# Fitting a helical minibinder to a DUF2508 protein

A phenylalanine stands out from a helix of our target, a DUF2508 domain-containing protein from Eubacteriaceae, offering a broad aromatic surface for a binder to gather around. From there the site runs past tyrosines and small nonpolar residues to a loop with acidic residues in and around it.

The target sequence: MKMTEYIQESNGIENRKKQWKEVLKTISKKTAEQLERERIRQEEKDFVQLINQAKEDWKNAQIYFEEVTDPDLIELAIYQMEAAKVFYMYLLKEAKRKGISA

The starting design, a 93-residue minibinder: DKDKDSKSDEELREELRELAKGYFELLDRLDDPGDEADIAAFIKGLIEATKKLIDAVKKSAKKKGAPTSIAKIMIAYLENQLPALEELLASSQ

Computed backbone of the complex, before any changes:
Amino acid sequence: MKMTEYIQESNGIENRKKQWKEVLKTISKKTAEQLERERIRQEEKDFVQLINQAKEDWKNAQIYFEEVTDPDLIELAIYQMEAAKVFYMYLLKEAKRKGISA
Amino acid sequence: DKDKDSKSDEELREELRELAKGYFELLDRLDDPGDEADIAAFIKGLIEATKKLIDAVKKSAKKKGAPTSIAKIMIAYLENQLPALEELLASSQ
Repeated sequence: MKMTEYIQESNGIENRKKQWKEVLKTISKKTAEQLERERIRQEEKDFVQLINQAKEDWKNAQIYFEEVTDPDLIELAIYQMEAAKVFYMYLLKEAKRKGISA
Repeated sequence: DKDKDSKSDEELREELRELAKGYFELLDRLDDPGDEADIAAFIKGLIEATKKLIDAVKKSAKKKGAPTSIAKIMIAYLENQLPALEELLASSQ
């Protein structure tokens, strides 16, 4: 076995290791990008759930205001209805600012 | 025995009104907190106002013996607002 062939074979092995390392780095980068996109998608779903809950809370607060008879709770029901409306509207504005379709 | 103190009842009603008003005024400013430089501190204050209101509604219901179904629903709404506000706090930092 010539010294030249041994050096060429050693260089060939090292080139394959370098190529394999670059392949693994590329795969790891794509996996990280995919995980980041999944994280963002989950955060958007969570925020949409907040909006949907706030919408239902406002609807229910209007119903509960119609049913309240306890004089201690009448003003609370009014403020709770108005607060639920404001919170829902705020979340819609935040969704628009964040680019979330809700 | 539960209904003997009508003046205490009126004082409790006034306390509930003031706490509910404070809660709403803080929440209404969420989109534009004015001179508040620290949005996280503002949201923390809103969380504390919500907790105080919950406690006051529970105390009023307990004094009357048992909460009505409407009082339970109002308390549940306020308690559910706490996780929503905590999520907003986390996203503000």

All structures and outcomes here are computed rather than measured, so every effect on binding is a prediction.

That phenylalanine is target Phe87, and the binder's first and third helices both lean on it. The first helix also follows target Ala83 and Tyr79 toward Glu75 and Asp72, while the third reaches target Tyr64 and Val68. Each step makes one or more substitutions in the parent sequence, meaning the best binder so far.

## Step 1: Leu27Gly

With Leu27Gly, the modelled interaction gets much weaker. In the parent sequence, this first-helix leucine rests against target Ala83, Val86 and Phe87; the variant has no reliable placement on the target. Glycine removes the nonpolar side chain and tends to loosen helices, and either effect could be responsible.

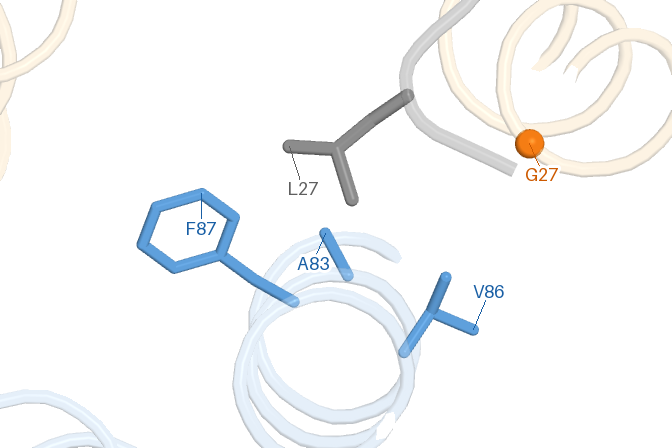
Leu27Gly overlaid on the parent pose, with the old side chain in gray, the new residue in orange and target Ala83, Val86 and Phe87 in blue. These views use one predicted model apiece and draw its polar contacts as dashes; the text goes by what most predictions agree on, which may be fewer bonds.

## Step 2: Arg13Leu

Arg13Leu is far inferior by the score. The arginine, early in the binder's first helix, lies against target Asp72 and forms a salt bridge with it. Leucine cannot pair with that charge, a plausible reason why the bound arrangement becomes uncertain.

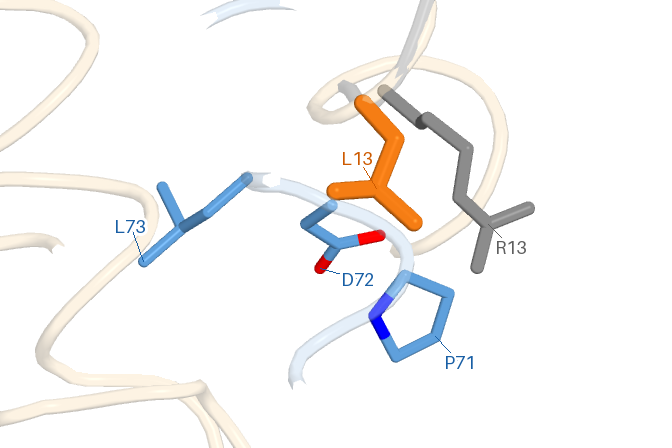
Arg13Leu overlaid on the parent pose, beside target Pro71, Asp72 and Leu73.

## Step 3: Phe24His

Phe24His weakens the modelled interaction sharply. The binder's first-helix phenylalanine covers target Tyr79, Glu82 and Ala83. Histidine keeps a ring, but a smaller, more polar one that may suit this patch poorly. No trustworthy complex emerges to show its contacts.

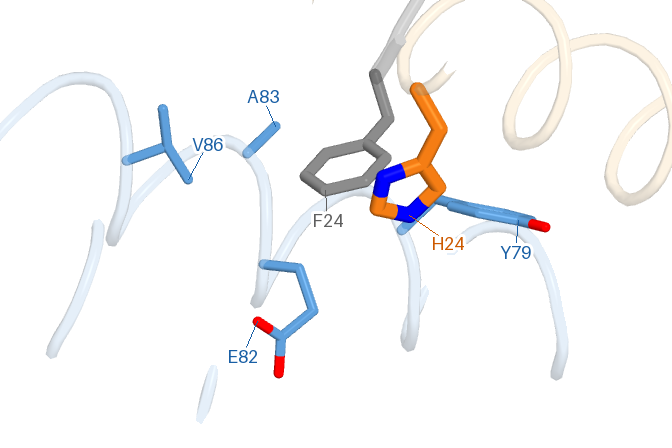
Phe24His placed on the parent pose, with target Tyr79, Glu82, Ala83 and Val86.

## Step 4: Arg13Lys

By the score, Arg13Lys is far inferior to the parent sequence. Lysine preserves the positive charge that faced target Asp72, yet the binder cannot be placed with confidence. Arginine's longer reach and broader hydrogen-bonding group may matter in this particular parent, though there are no new contacts to confirm that.

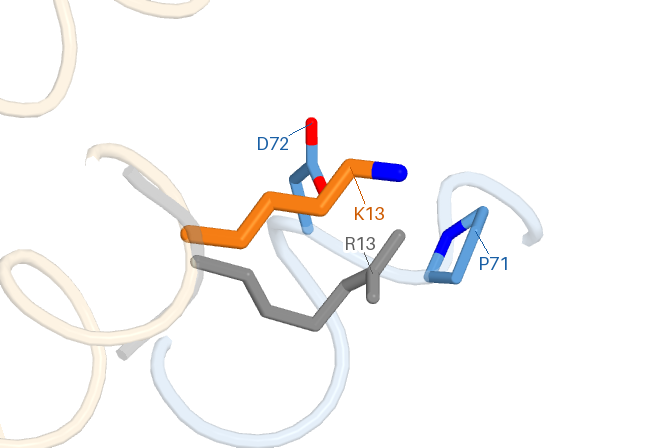
Arg13Lys overlaid on the parent pose, near target Pro71 and Asp72.

## Step 5: Asp31Leu and Ala71Phe

Together, Asp31Leu and Ala71Phe make the modelled interaction much weaker. Asp31, in a binder loop, touches target Tyr90 and pairs with target Lys93, while Ala71 on the third helix only grazes target Leu73. The variant's binding mode is uncertain. Losing a charge pair or crowding in a large ring could each hurt, and this step cannot separate them.

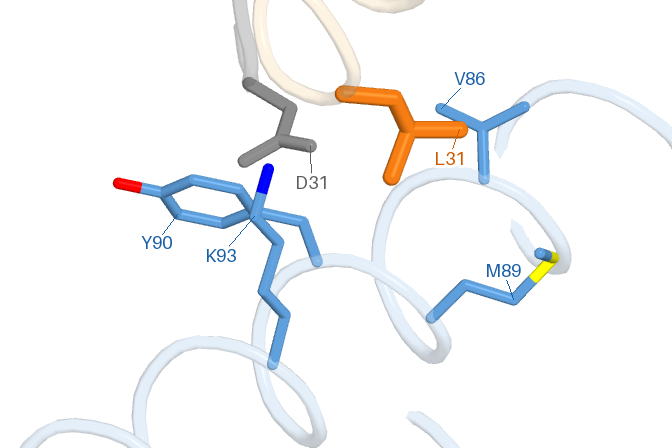
Asp31Leu with target Val86, Met89, Tyr90 and Lys93.

## Step 6: Phe24Ala

Phe24Ala is inferior by the score. Alanine still touches target Tyr79 but gives up the ring's contacts with Glu82 and Ala83, and binder Asp28 now sits near the like-charged target Glu82. The setback is smaller than with histidine, suggesting that misplaced polarity may cost more here than lost bulk.

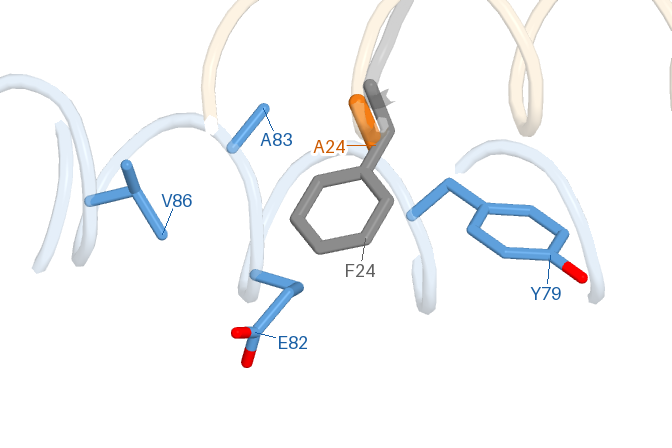
Phe24Ala opposite target Tyr79, Glu82, Ala83 and Val86.

## Step 7: Leu30Trp and Val57Met

When Leu30Trp and Val57Met arrive together, the modelled interaction gets far weaker. Binder Leu30, on the first helix, nestles against target Phe87 and Tyr90, and Val57, on the second, meets target Leu76. Both replacements are hydrophobic but larger, so crowding is a reasonable guess. Without a dependable structure, or either change alone, the cause stays open.

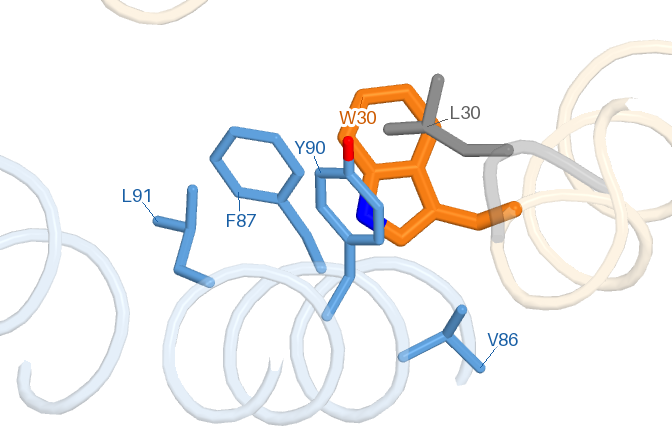
Leu30Trp overlaid on the parent pose, among target Val86, Phe87, Tyr90 and Leu91.

## Step 8: Arg13Lys and Leu27Lys

The combination of Arg13Lys and Leu27Lys is far inferior by the score and yields no convincing complex. It alters the partner of target Asp72 and puts a charge where leucine met the nonpolar target Ala83, Val86 and Phe87. That charge looks unfavorable, but Arg13Lys alone already causes a large loss in this parent.

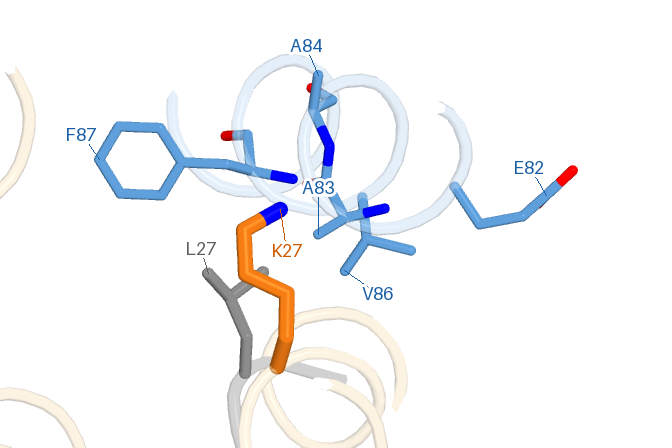
Leu27Lys placed on the parent pose, facing target Ala83, Val86, Phe87 and their neighbors.

## Step 9: Ile39Lys

With Ile39Lys, the modelled interaction gets stronger. Isoleucine at this second-helix position has no consistent contact with the target, whereas lysine hydrogen-bonds to target Tyr90. A long, flexible side chain with a polar tip probably helps by reaching a partner that isoleucine cannot use. Lys39 joins the parent sequence.

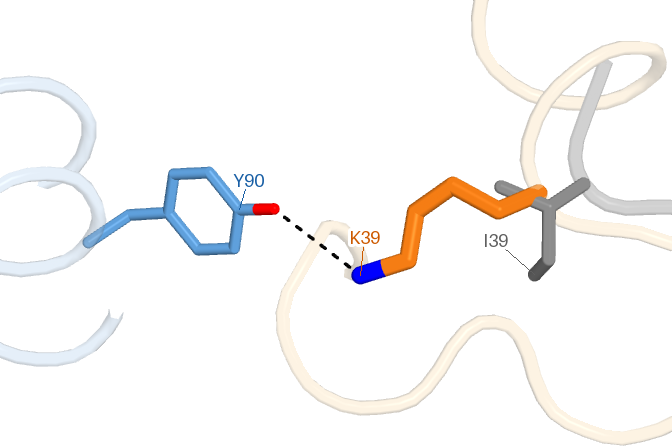
Ile39Lys beside target Tyr90.

## Step 10: Ala84Asn

Ala84Asn leaves the modelled interaction about the same. On the binder's third helix, alanine touches target Phe87, while asparagine touches target Leu50 instead. The trade appears even, and the parent sequence keeps alanine.

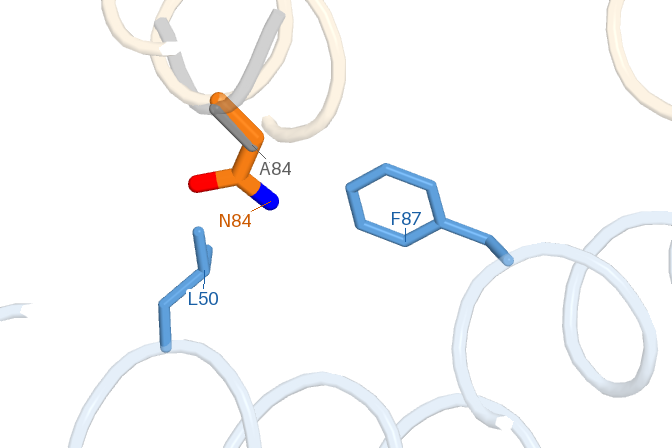
Ala84Asn with target Leu50 and Phe87.

## Step 11: Arg13Met and Lys39Glu

Pairing Arg13Met with Lys39Glu greatly weakens the modelled interaction. Methionine cannot form the salt bridge to target Asp72, and glutamate reverses the charge of the side chain that bonded to target Tyr90. Disturbing both ends of the site may be why the binder finds no clear placement, although neither substitution can be singled out.

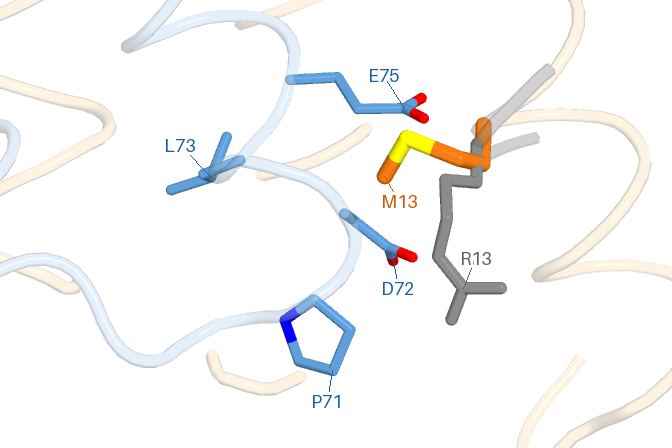
Arg13Met overlaid on the parent pose, near target Pro71, Asp72, Leu73 and Glu75.

## Step 12: Ile70Gln

Ile70Gln is superior by the score. The isoleucine, on the binder's third helix, simply rests on target Val68. Glutamine keeps that contact and adds hydrogen bonds to the backbone of target Glu67, Thr69 and Asp70 and to the Thr69 side chain. Its own backbone bonds to target Tyr64.

Loops and helix ends often leave backbone groups unpaired, and glutamine's amide can both donate and accept hydrogen bonds, which likely explains the gain. Elsewhere, binder Met74 shifts from target Leu73 to Tyr64, binder Tyr77 gains target Asn60, and binder Ala20 loses target Leu76. Gln70 is carried forward.

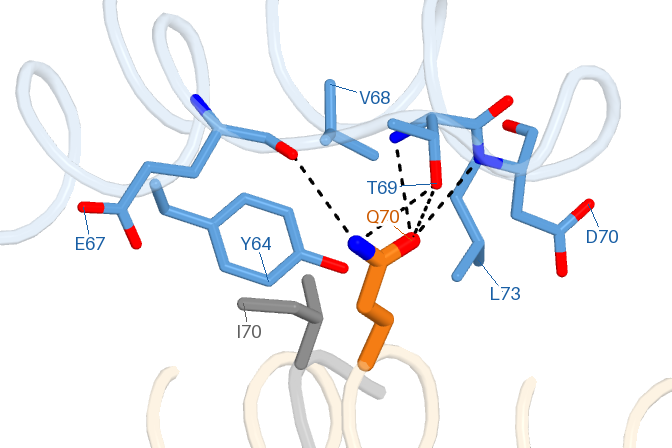
Ile70Gln with target Tyr64, Glu67, Val68, Thr69, Asp70 and Leu73.

## Step 13: Arg13Lys

In the current parent sequence, Arg13Lys is about level by the score. Arginine's salt bridge to target Asp72 gives way to a glancing contact from lysine. The same substitution was very costly in step 4, so the contacts since added by binder Lys39 and Gln70 may make this bridge less critical. Arginine stays.

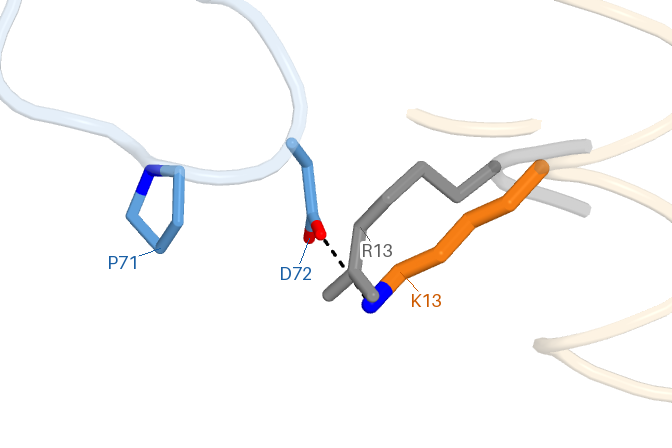
Arg13Lys next to target Pro71 and Asp72.

## Step 14: Glu87Thr

Glu87Thr makes little difference to the modelled interaction. The binder's third-helix glutamate sits near target Asp46, another negative charge. Threonine removes that pairing and touches target Leu50. Both changes look helpful, so the contacts do not explain the flat result, and the substitution is not kept.

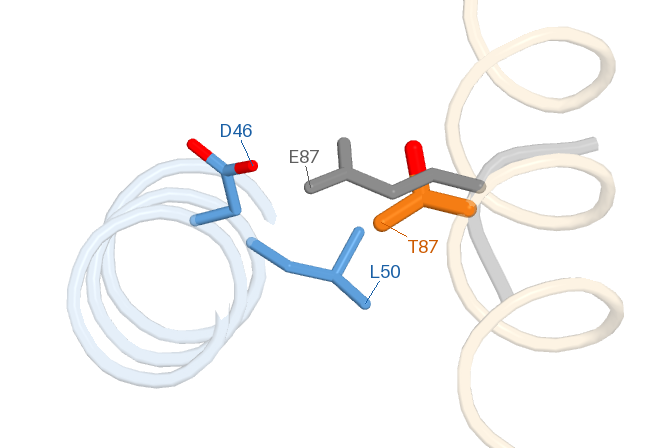
Glu87Thr with target Asp46 and Leu50.

## Step 15: Ala71Thr and Tyr77Leu

With Ala71Thr and Tyr77Leu, both on the third helix, the modelled interaction gets stronger. Binder position 71 only brushes target Tyr64 and Leu73, before and after. At position 77, leucine gives up tyrosine's hydrogen bond to the backbone of target Asn60, but still lies against Asn60 and Tyr64 and adds Gln80.

Binder Leu78 also reaches target Gln80, while binder Val57 loses target Leu76 and binder Gln70 loses its bond to target Glu67. A smaller side chain may let the third helix settle more comfortably, but the gain belongs to the pair. Both enter the parent sequence.

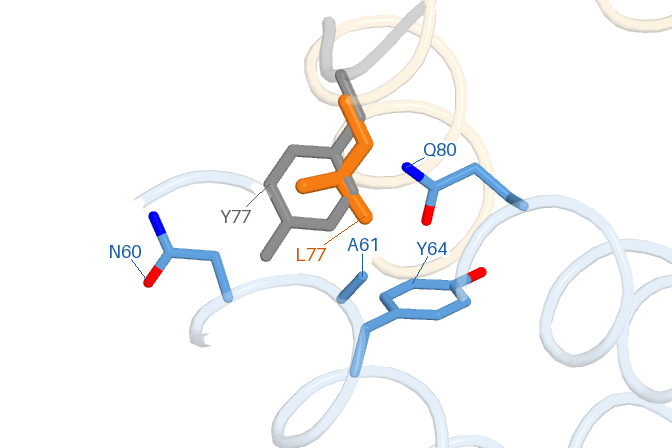
Tyr77Leu among target Asn60, Ala61, Tyr64 and Gln80.

## Step 16: Ala84Asn

Ala84Asn, applied to this parent sequence, is roughly equal by the score. This time asparagine retains alanine's contact with target Phe87, adds target Leu50 and hydrogen-bonds to target Asp57. The cost of stripping water from the amide may offset these extra contacts. Alanine remains.

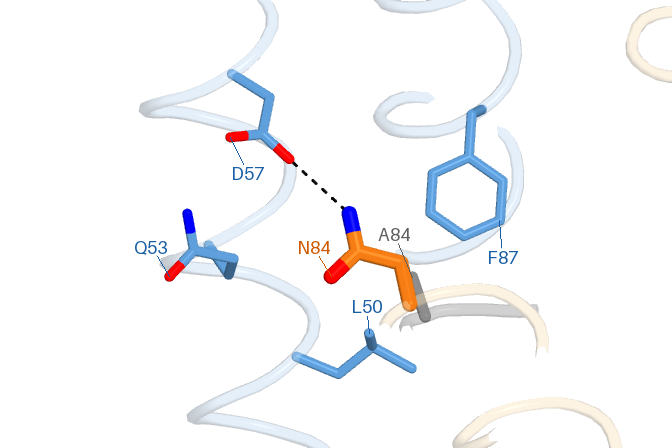
Ala84Asn with target Leu50, Gln53, Asp57 and Phe87.

## Step 17: Asp28Gln and Leu85Ile

After Asp28Gln and Leu85Ile, the modelled interaction is essentially unchanged. Position 28 on the binder's first helix still meets target Val86, and position 85 on the third still meets target Phe87. Binder Tyr23 gains packing and a hydrogen bond with target Gln80, binder Leu77 trades that residue for target Ala61, and binder Gln81 leaves target Phe87. The shifts seem to cancel, and neither substitution is retained.

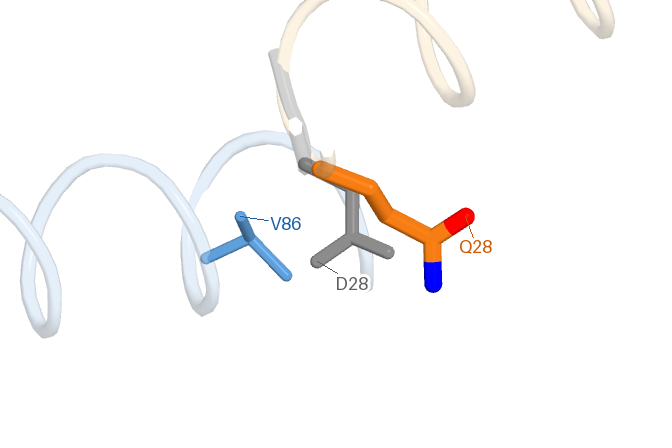
Asp28Gln beside target Val86.

## Step 18: Asp31Gly

Asp31Gly is on a par with the parent sequence by the score. The binder's loop aspartate forms a salt bridge with target Lys93, whereas glycine only skims target Tyr90 and Lys93. Charge pairs at an interface's edge compete with water and often contribute little, as may be true here. Aspartate is kept.

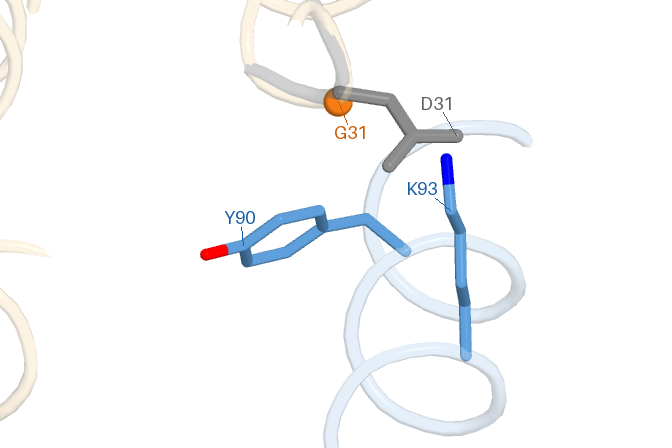
Asp31Gly near target Tyr90 and Lys93.

## Step 19: Leu30Glu

Leu30Glu makes the modelled interaction much weaker. The binder's leucine sits against target Phe87 and Tyr90, but glutamate holds no lasting target contact. Binder Lys39 also loses its hydrogen bond to target Tyr90, and binder Leu77 loses target Gln80.

New salt bridges, from binder Asp32 to target Arg97 and from binder Lys39 to target Glu94, do not compensate. The likely lesson is that these aromatic rings need a nonpolar neighbor, and leucine stays.

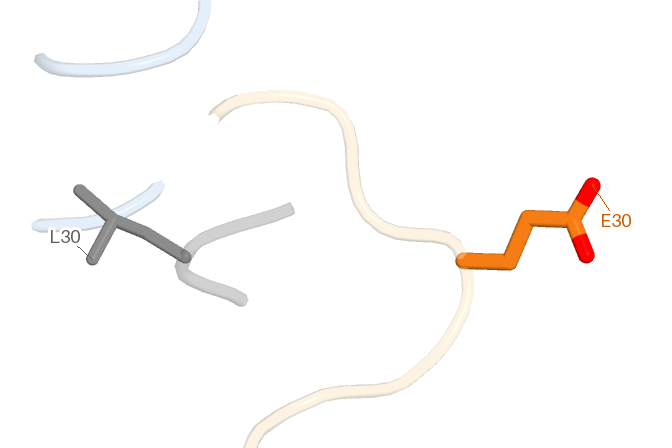
Leu30Glu, with the parent binder laid onto the variant's pose and no target residue near enough to draw.

## The resulting design

The best design is the one from step 15, carrying Ile39Lys, Ile70Gln, Ala71Thr and Tyr77Leu. It is far superior to the start by the score, and its interface is predicted with confidence.

Its sequence: DKDKDSKSDEELREELRELAKGYFELLDRLDDPGDEADKAAFIKGLIEATKKLIDAVKKSAKKKGAPTSQTKIMIALLENQLPALEELLASSQ

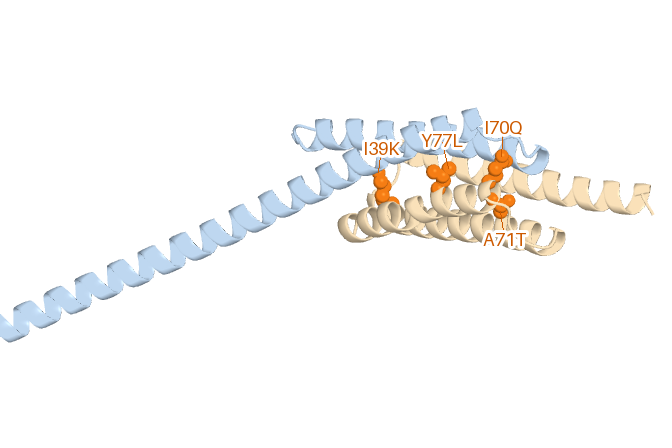
The whole final complex, with the target in pale blue, the binder in pale orange and the side chains changed from the start as orange spheres.

## What this target wants from a binder

The predictions favor a nonpolar stripe along the target helix from Tyr79 to Tyr90. Binder Phe24 supplies an aromatic ring, and Leu27 and Leu30 supply medium-sized hydrophobic side chains around target Phe87, joined by Ala84, Leu85 and Leu88 from the third helix. Binder Met74, Leu77 and Leu78 cover the region around target Tyr64 and Gln80, though Leu77 was tested only alongside Thr71.

At the ends of the site, the predictions favor well-placed polar side chains: glutamine at binder position 70 for the target loop around Thr69, and lysine at binder position 39 for target Tyr90. Arginine at position 13 is the safest partner for target Asp72, with lysine tolerated only in an already improved design.

The changes to avoid are shrinking binder Phe24 or Leu27, or putting histidine at position 24 or a negative charge at position 30. Extra bulk at positions 30, 57 and 71 is suspect where tryptophan, methionine and phenylalanine were tried, but that evidence comes from paired substitutions. Several changes around the rim, at binder positions 28, 31, 84, 85 and 87, leave predicted binding about the same, so an added contact there need not mean a better design.